# Designing a minibinder against CutA

The starting design is a 63-residue helical minibinder that the model cannot place on its target with any certainty. That target is the bacterial divalent-cation tolerance protein CutA.

Target sequence: MATVMLYVTTRDREEAVRIASTLVEERLIACGNVIDGMESVYWWNGKIEQSKEAILIAKTDRRNIELVTARVVELHTYEKPCVIAVPIEAGHSDYLTWVQRESTAWDDGRVG

Starting binder: SPYEGMSPSERQKARPFRLAGIVVTKLEKDGEDSELLRAMLRAYRAGDADRFIALFKQWVDQQ

Folding the sequences together gives this model.
């Protein structure tokens, strides 16, 4: 499978948009979808915590996964951000081709 | 800034080298071991950017 969907959580919408914009500019992802208003529920310090977060869903070439993960960690305000990749099993072929065309960071710095 | 004093073309090349270096160094720390990884690390530590990037592209293509 040539393309992946990345799932990233951020403290708020502004951070998700900032990260998405940087990743698109750097050709690490083809696009980023930002969804505000997520409720997160988790164990922290022996208690169940709840917080509001935002979601960044990104689509990219699978060959960028490690580069994107490293870049998100750099840009993110969390020390251990959620950055996970899910293979895109199938989809509209023209769209998936476009995703690969616009996420060429893995191929940057080409040497003769 | 590690990019200060570089042309736009040089900066575009420097970004992939730095980010790929972070990836490859972490792979080593996590216990990955292969001939390709060792070759990438040697090129990276030697500052041979052209060779490192070529090897890194080979590695990502195999994943």
């Amino acid at each position: 499978m040539a393309t992946v969907m990345l799932y990233v959580t951020t403290r708020d919408r502004e951070e998700a948009v900032r990260i998405a914009s940087t990743l698109v500019e750097e050709r690490l992802i083809a696009c980023g979808n930002v969804i505000d208003g997520m409720e997160s529920v988790y164990w922290w310090n022996g208690k169940i915590e709840q917080s509001k977060e935002a979601i960044l869903i990104a689509k990219t070439d699978r060959r960028n996964i490690e580069l994107v993960t490293a870049r998100v960690v750099e840009l993110h305000t969390y020390e251990k951000p959620c950055v996970i990749a899910v293979p895109i099993e199938a989809g509209h072929s023209d769209y998936l081709t476009w995703v690969q065309r616009e996420s060429t960071a893995w191929d940057d710095g080409r040497v003769g | 800034s590690p990019y200060e004093g570089m042309s736009p073309s040089e900066r575009q090349k420097a970004r992939p080298f730095r980010l790929a270096g972070i990836v490859v160094t972490k792979l080593e720390k996590d216990g990955e071991d292969s001939e390709l990884l060792r070759a990438m690390l040697r090129a990276y530590r030697a500052g041979d950017a052209d060779r490192f990037i070529a090897l890194f592209k080979q590695w990502v293509d195999q994943q």

All structures here are computed, and each change in binding reflects how a structure prediction model rates that variant's interface, with nothing measured. Each round alters the incumbent, the best design so far. Changes are always to the binder, and CutA residues are marked as the target's.

## The helices and the C-terminus

Q: Round 1 makes L37N in helix 2, where the leucine has no known contacts. What happens?

A: Predicted affinity is lower, and the starting design stays. The binder still has no reliable placement, so contacts cannot explain the loss.

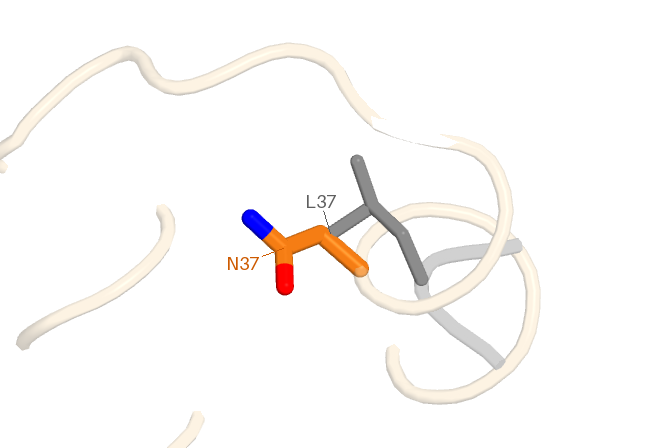
L37N, with the old binder laid onto the new pose and no target residue near enough to draw; close-ups show old side chains in gray, new ones in orange and target residues in blue. In every panel, a dashed line is a polar contact in that particular model; only those that persist from model to model count as bonds in the text.

Q: Round 2 combines R15M/L19F in helix 1 with D61K in helix 3, none of which has an established partner. How does it fare?

A: Computed binding goes down, and the set is dropped. The pose remains uncertain, and no single change can be blamed.

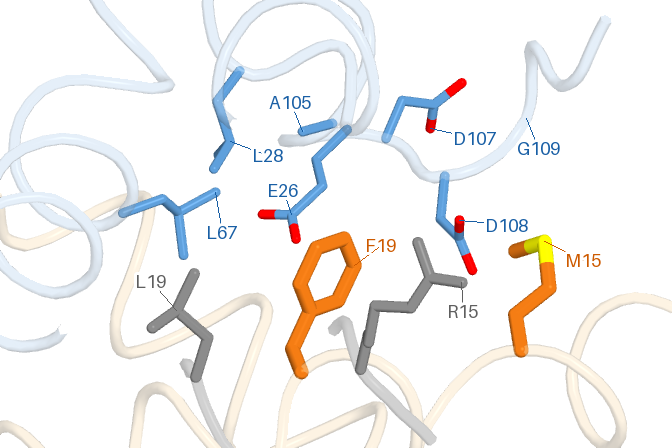
L19F and R15M, with target residues including E26, L28, L67 and A105.

Q: Round 3 makes Q63W at the C-terminus, another position with no defined contact. What follows?

A: A large predicted gain makes this the incumbent. The binder now has a defined pose, with W63 against target E66. The broad indole ring may provide an anchor in this background.

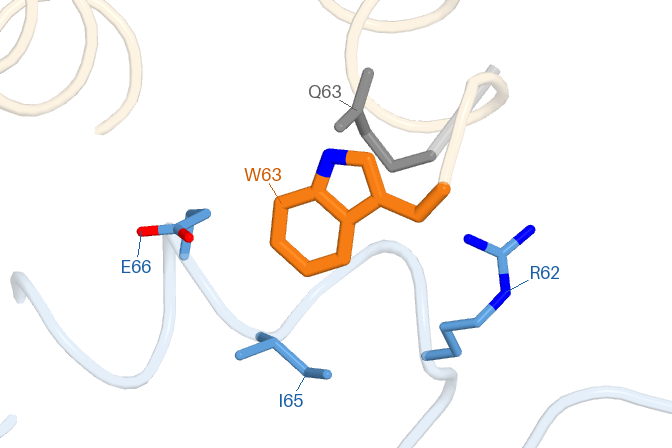
Q63W, with target R62, I65 and E66.

Q: Round 4 tries R15K/R18K/I22V in helix 1. R15 forms a salt bridge with target E26, R18 forms one with target E74 while near target R71, and I22 grazes target A70 and E74. What is the effect?

A: The modelled interaction gets much weaker, and the pose becomes uncertain. Lysine keeps the charge, so arginine's reach and forked tip may matter, though I22V could also contribute.

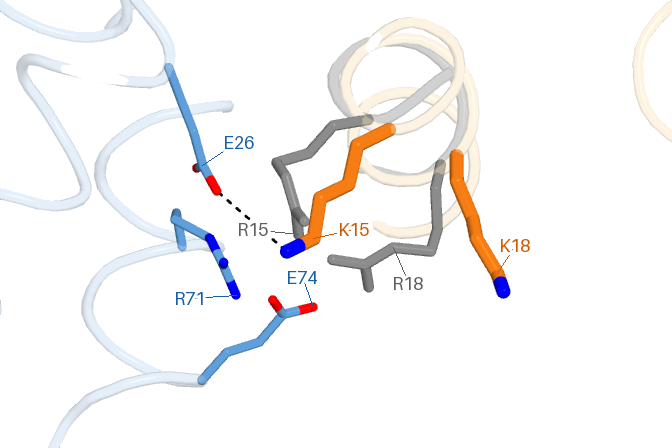
R15K and R18K, with target E26, R71 and E74.

Q: Round 5 makes Q12K in helix 1, where the glutamine has no lasting contact. Does binding move?

A: Predicted affinity is about the same, so Q12 stays. K12 touches target D107 and binder L19 reaches target A70, with no evident benefit.

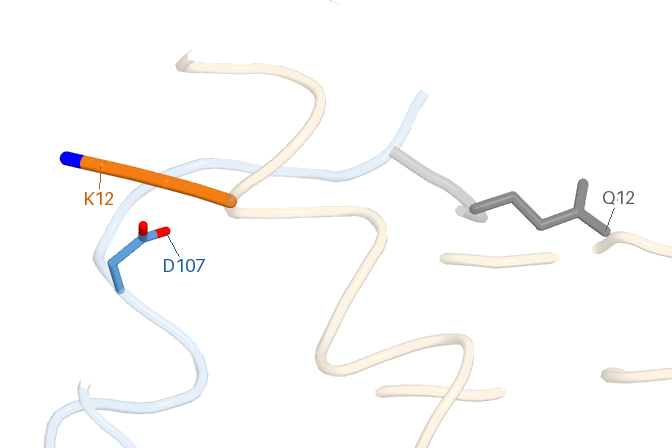
Q12K, with target D107 and the old binder laid onto the new pose.

Q: Round 6 makes F56Y in helix 3, whose ring lies against target L67 and W106. What does a hydroxyl do?

A: Computed binding holds roughly level, and the incumbent stands. Tyrosine keeps the same partners, suggesting that the ring does the work.

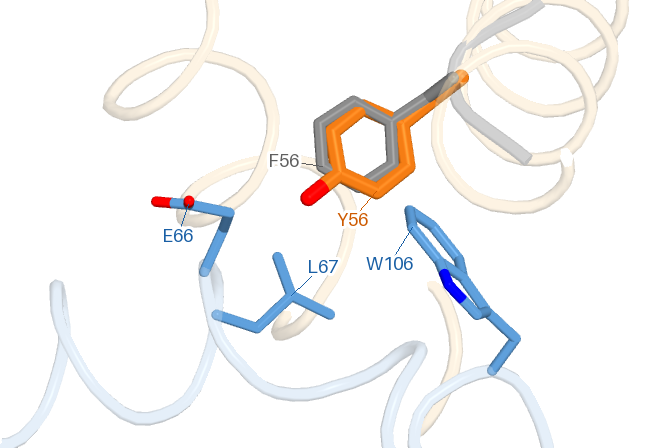
F56Y, with target E66, L67 and W106.

Q: Round 7 tries I22R/D61V/W63N. I22 brushes target A70 and E74, D61 brushes target R62 and R63, and W63 rests on target E66. What results?

A: The set is predicted to destabilize the complex greatly, leaving no dependable pose. Losing the tryptophan may contribute, as may removing an acid near the target's arginines.

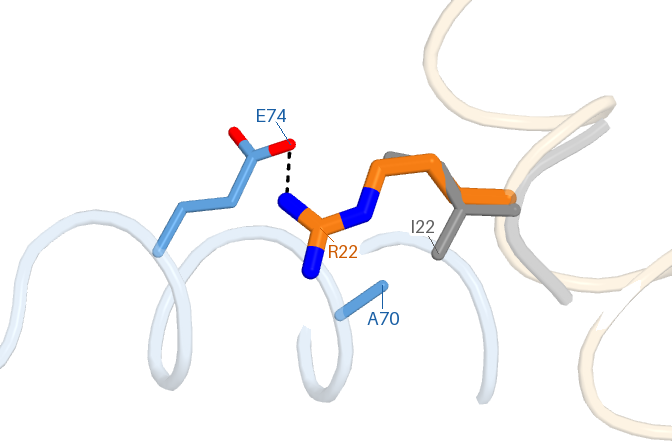
I22R, with target A70 and E74.

Q: Round 8 makes R18Q/I53A/W63F. R18 pairs with target E74, I53 in helix 3 touches target W106, and W63 meets target E66. How does it go?

A: The predicted loss is large, and the placement is again uncertain. A charge disappears and two nonpolar side chains shrink, any of which could be responsible.

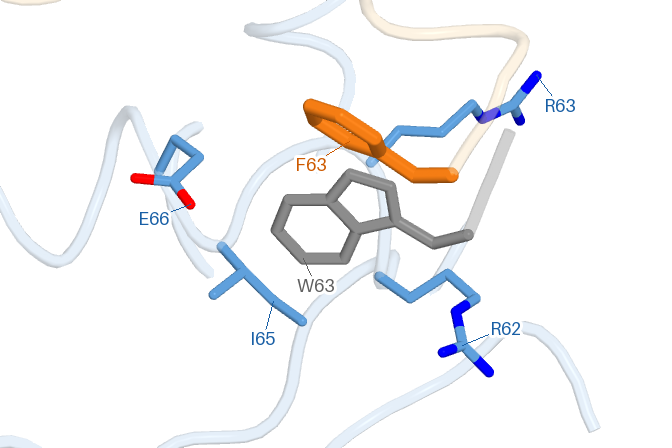
W63F, with target R62, R63, I65 and E66.

Q: Round 9 tries S1E/L19V/W63Q. S1 has no regular partner, L19 sits against target L28 and R71, and W63 against target E66. What happens?

A: Computed binding falls sharply, with no clear pose. Valine may be too short to fill leucine's place, but the other changes confound that reading.

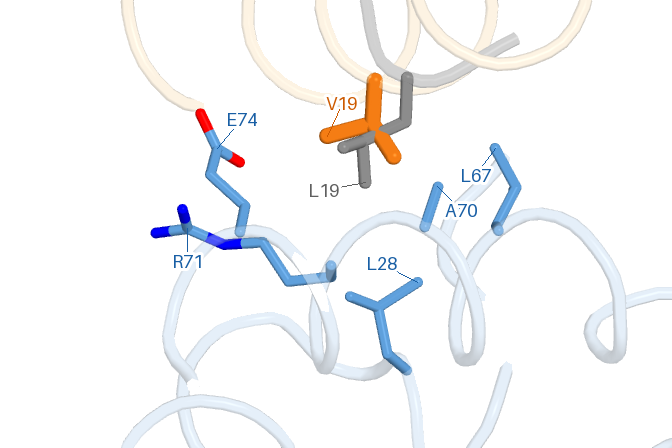
L19V, with target L28, L67, A70, R71 and E74.

Q: Round 10 makes F52L in helix 3, a position with no consistent target contact. Does it matter?

A: Predicted affinity is much lower, so the Q63W design remains the incumbent. L52 also stays clear of CutA, yet binder P16 loses target A105 and binder A20 loses target W106. Altered packing inside the binder may be moving helix 1.

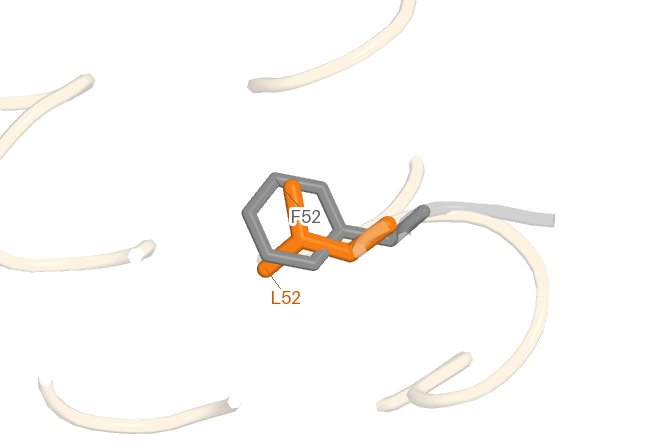
F52L, with no target residue near enough to draw.

## Around the target's R62 and W106

Q: Round 11 combines Q12R/V60A/W63Q. Q12 has no steady partner, V60 touches target R63 and makes a backbone hydrogen bond to target R62, and W63 leans on target E66. What is the outcome?

A: The modelled interaction gets stronger, and all three changes are carried forward. R12 grazes target D108, and A60 still touches target R63. Binder Q63 and D61 make backbone hydrogen bonds to target R62, while D61 also forms a salt bridge with it and touches target R63. The smaller alanine may let this end settle differently, though its role is not isolated. Tryptophan is evidently dispensable here.

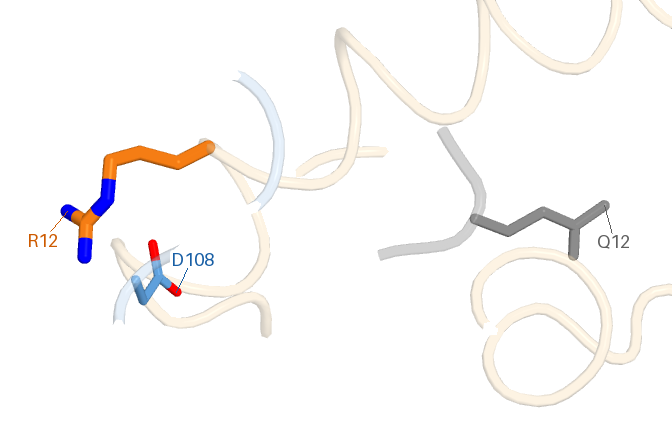
Q12R, with target D108 and the old binder laid onto the new pose.

Q: Round 12 makes P16V/F52L/F56Y. P16 in helix 1 touches target W106, F52 has no stable contact, and F56 meets target L67 and W106. How does the set fare?

A: It is predicted to stabilize the complex and becomes the incumbent. V16 reaches target A105 as well as W106, Y56 keeps the ring's partners, and D61's salt bridge moves to target R63. Replacing proline may regularize helix 1, but credit belongs to the set. F52L alone gave a large predicted loss earlier, so context seems to matter.

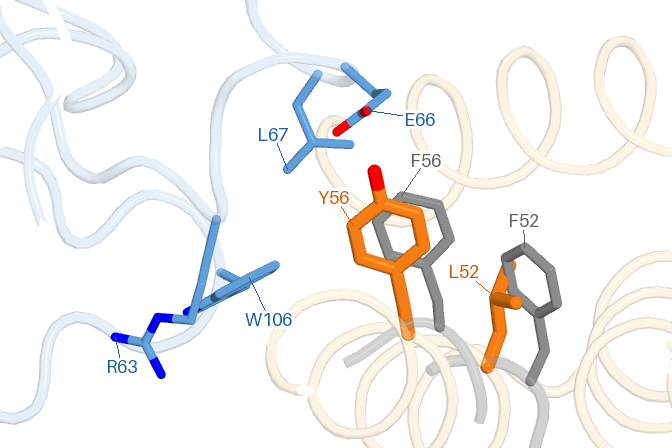
F56Y and F52L, with target R63, E66, L67 and W106.

## Helix 1 and the target's C-terminal loop

Q: Round 13 makes R12K, where the arginine lies against target D108. What does exchanging the bases do?

A: Computed binding goes up, and K12 is kept. It lies along target A105, W106, D107 and G112, forms a salt bridge with target D108 and hydrogen bonds to the backbone of target R110, despite nearby target R27. Binder S9 and R15 gain hydrogen bonds to target D107 and the G112 backbone, respectively. Lysine's slimmer tip probably fits this loop better. Given round 5, that fit appears to depend on the intervening changes.

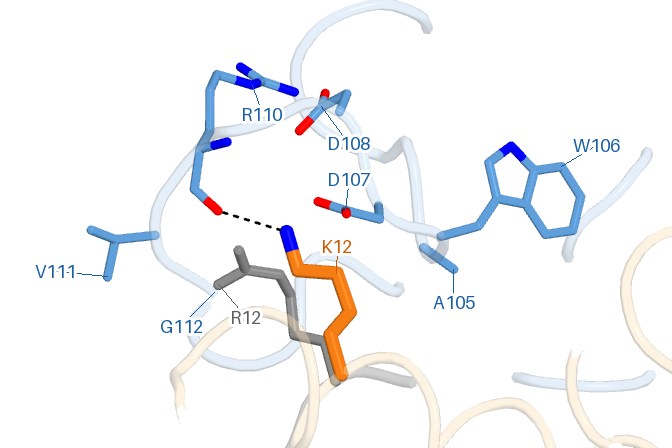
R12K, with target A105 to D108 and R110 to G112.

Q: Round 14 tries R15I. The arginine has a salt bridge to target E26 and hydrogen bonds to the backbones of target E26 and G112. What happens?

A: The result is a predicted loss. I15 still touches target E26 but cannot make those polar bonds, the likely cause. Binder S9 also loses target D107, and a new salt bridge from binder R11 to target E25 does not compensate.

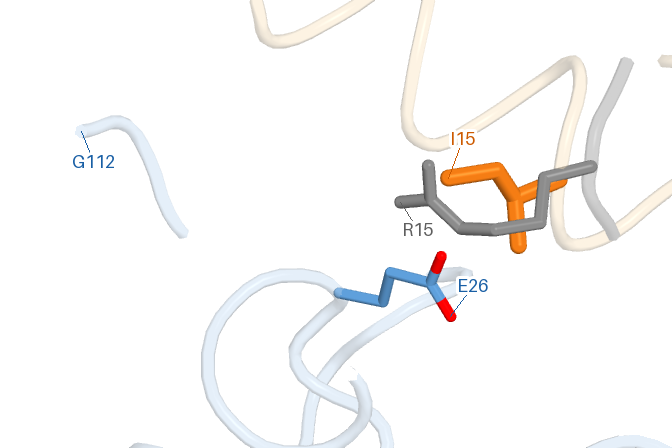
R15I, with target E26 and G112.

Q: Round 15 makes K12R/L19N/V23Q in helix 1. K12 occupies the target's loop, L19 meets target L28, A70 and R71, and V23 meets target E66 and L67. What follows?

A: Predicted affinity is far lower, and the binder shifts position. R12 contacts only target D108, N19 hydrogen bonds to the backbones of target E26 and A105, and Q23 only skims its neighbours. Polar amides may suit this greasy patch poorly, although reverting position 12 probably costs something too.

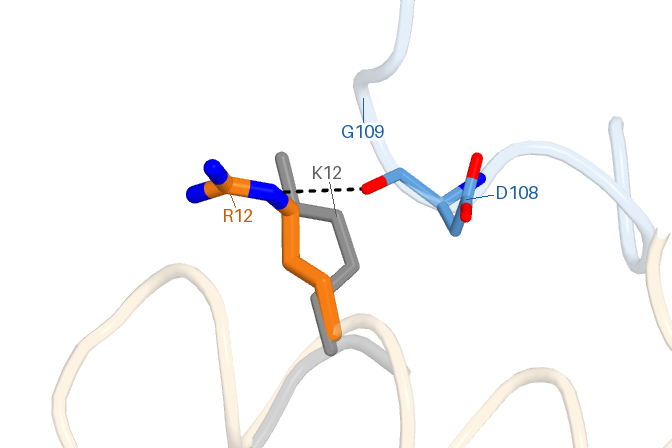
K12R, with target D108 and G109 and the old binder laid onto the new pose.

Q: Round 16 makes K12N, replacing the lysine that pairs with target D108. How does it compare?

A: The modelled interaction gets weaker. N12 touches only target W106, and binder S9 and R15 lose hydrogen bonds, although binder K57 gains a salt bridge to target D107. Asparagine probably lacks the length and charge to hold the loop.

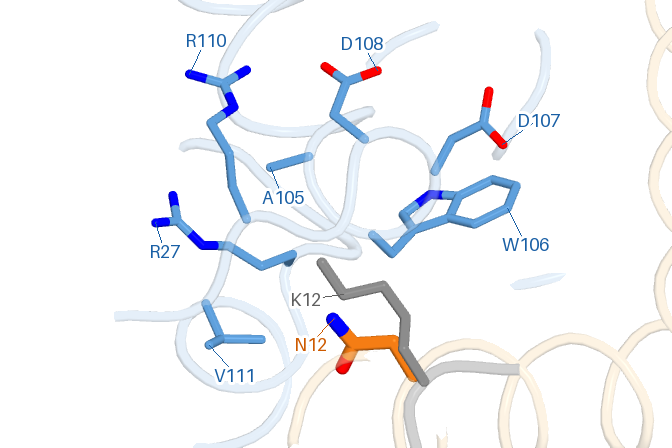
K12N, with target R27, A105 to D108, R110 and V111.

Q: Round 17 tries R15S/I22V/A60E. R15 bonds to target E26 and G112, I22 skims target A70 and E74, and A60 touches target R63. What results?

A: Computed binding drops steeply. S15 has no lasting contact, while V22 and E60 keep their predecessors' partners, with no salt bridge from E60. Losing R15 is a plausible contributor, consistent with round 14.

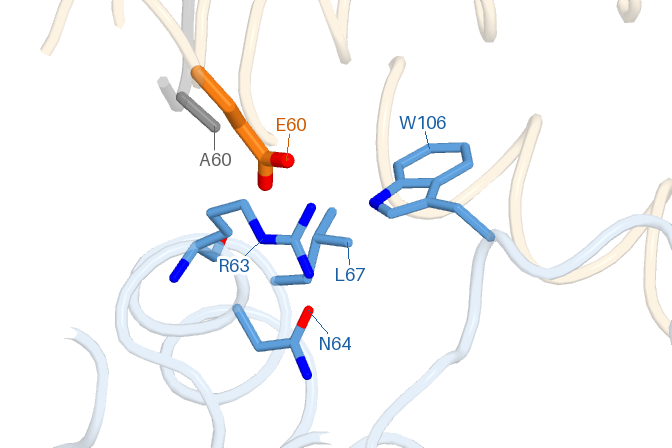
A60E, with target R63, N64, L67 and W106.

Q: Round 18 makes S9V/K12Q/V23S in helix 1. S9 hydrogen bonds to target D107, K12 pairs with target D108, and V23 rests against target E66 and L67. What is the effect?

A: These changes are predicted to destabilize the complex greatly. V9 touches target V111, while Q12 and S23 hydrogen bond to the backbones of target A105 and E66, respectively. The new contacts apparently cannot replace the lost salt bridge, packing and R15 backbone bonds.

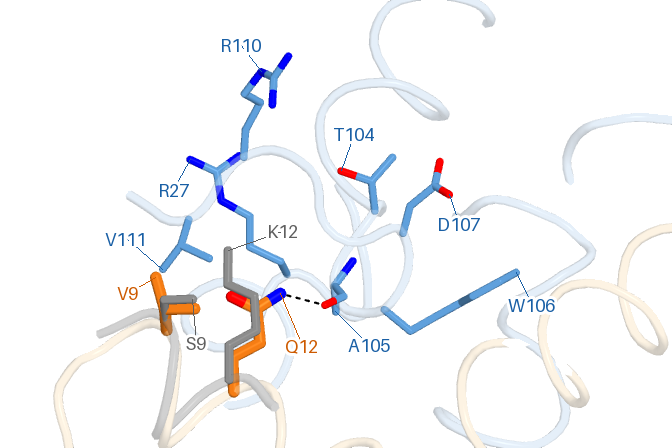
K12Q and S9V, with target residues including A105, W106, D107, R110 and V111.

Q: Round 19 makes V23Y, where the valine sits against target E66 and L67. How does a ring fare?

A: It brings a large predicted loss. Y23 keeps target E66 but loses L67, and binder D61 loses its salt bridge to target R63. The ring is probably too bulky for this spot.

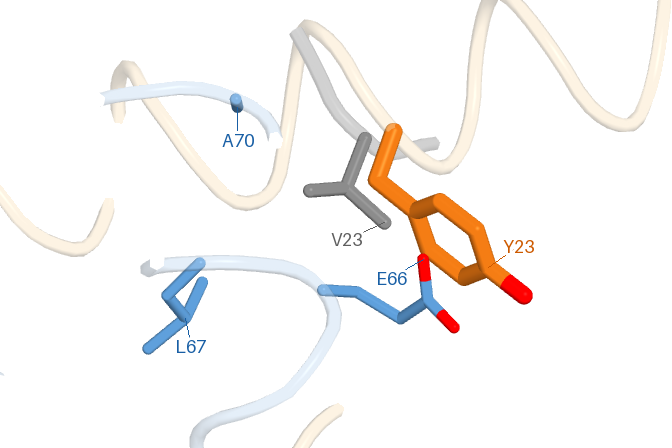
V23Y, with target E66, L67 and A70.

## What CutA wants from a binder

The best design comes from round 13 and carries Q12K/P16V/F52L/F56Y/V60A. Its interface is confidently modelled, and its predicted affinity is far higher than the start's.

Final binder: SPYEGMSPSERKKARVFRLAGIVVTKLEKDGEDSELLRAMLRAYRAGDADRLIALYKQWADQQ

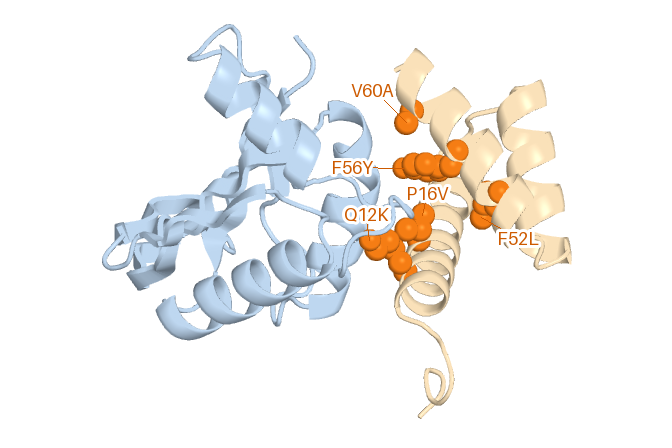
The final complex, with the target pale blue, the binder pale orange and side chains that differ from the start as orange spheres.

The predictions favor a helix 1 that offers lysine at 12 to the target's acidic C-terminal loop, supported by S9, and arginines at 15 and 18 for target E26 and E74. They also favor modest nonpolar side chains: V16 against target A105 and W106, L19 against target L28, and V23 against target L67.

On helix 3, the modelled interface uses an aromatic ring at 56 against target L67 and W106, K57 beside target W106, and W59 beside target E66. A small residue at 60 and an acid at 61 meet target R63.

The predictions argue against shortening or neutralizing K12 and R15 and against a bulky ring at 23. Less certainly, since those changes came in groups, they disfavor polar residues at 19 and 23. Preferences at 12, 52 and 63 appear to depend on the rest of the binder.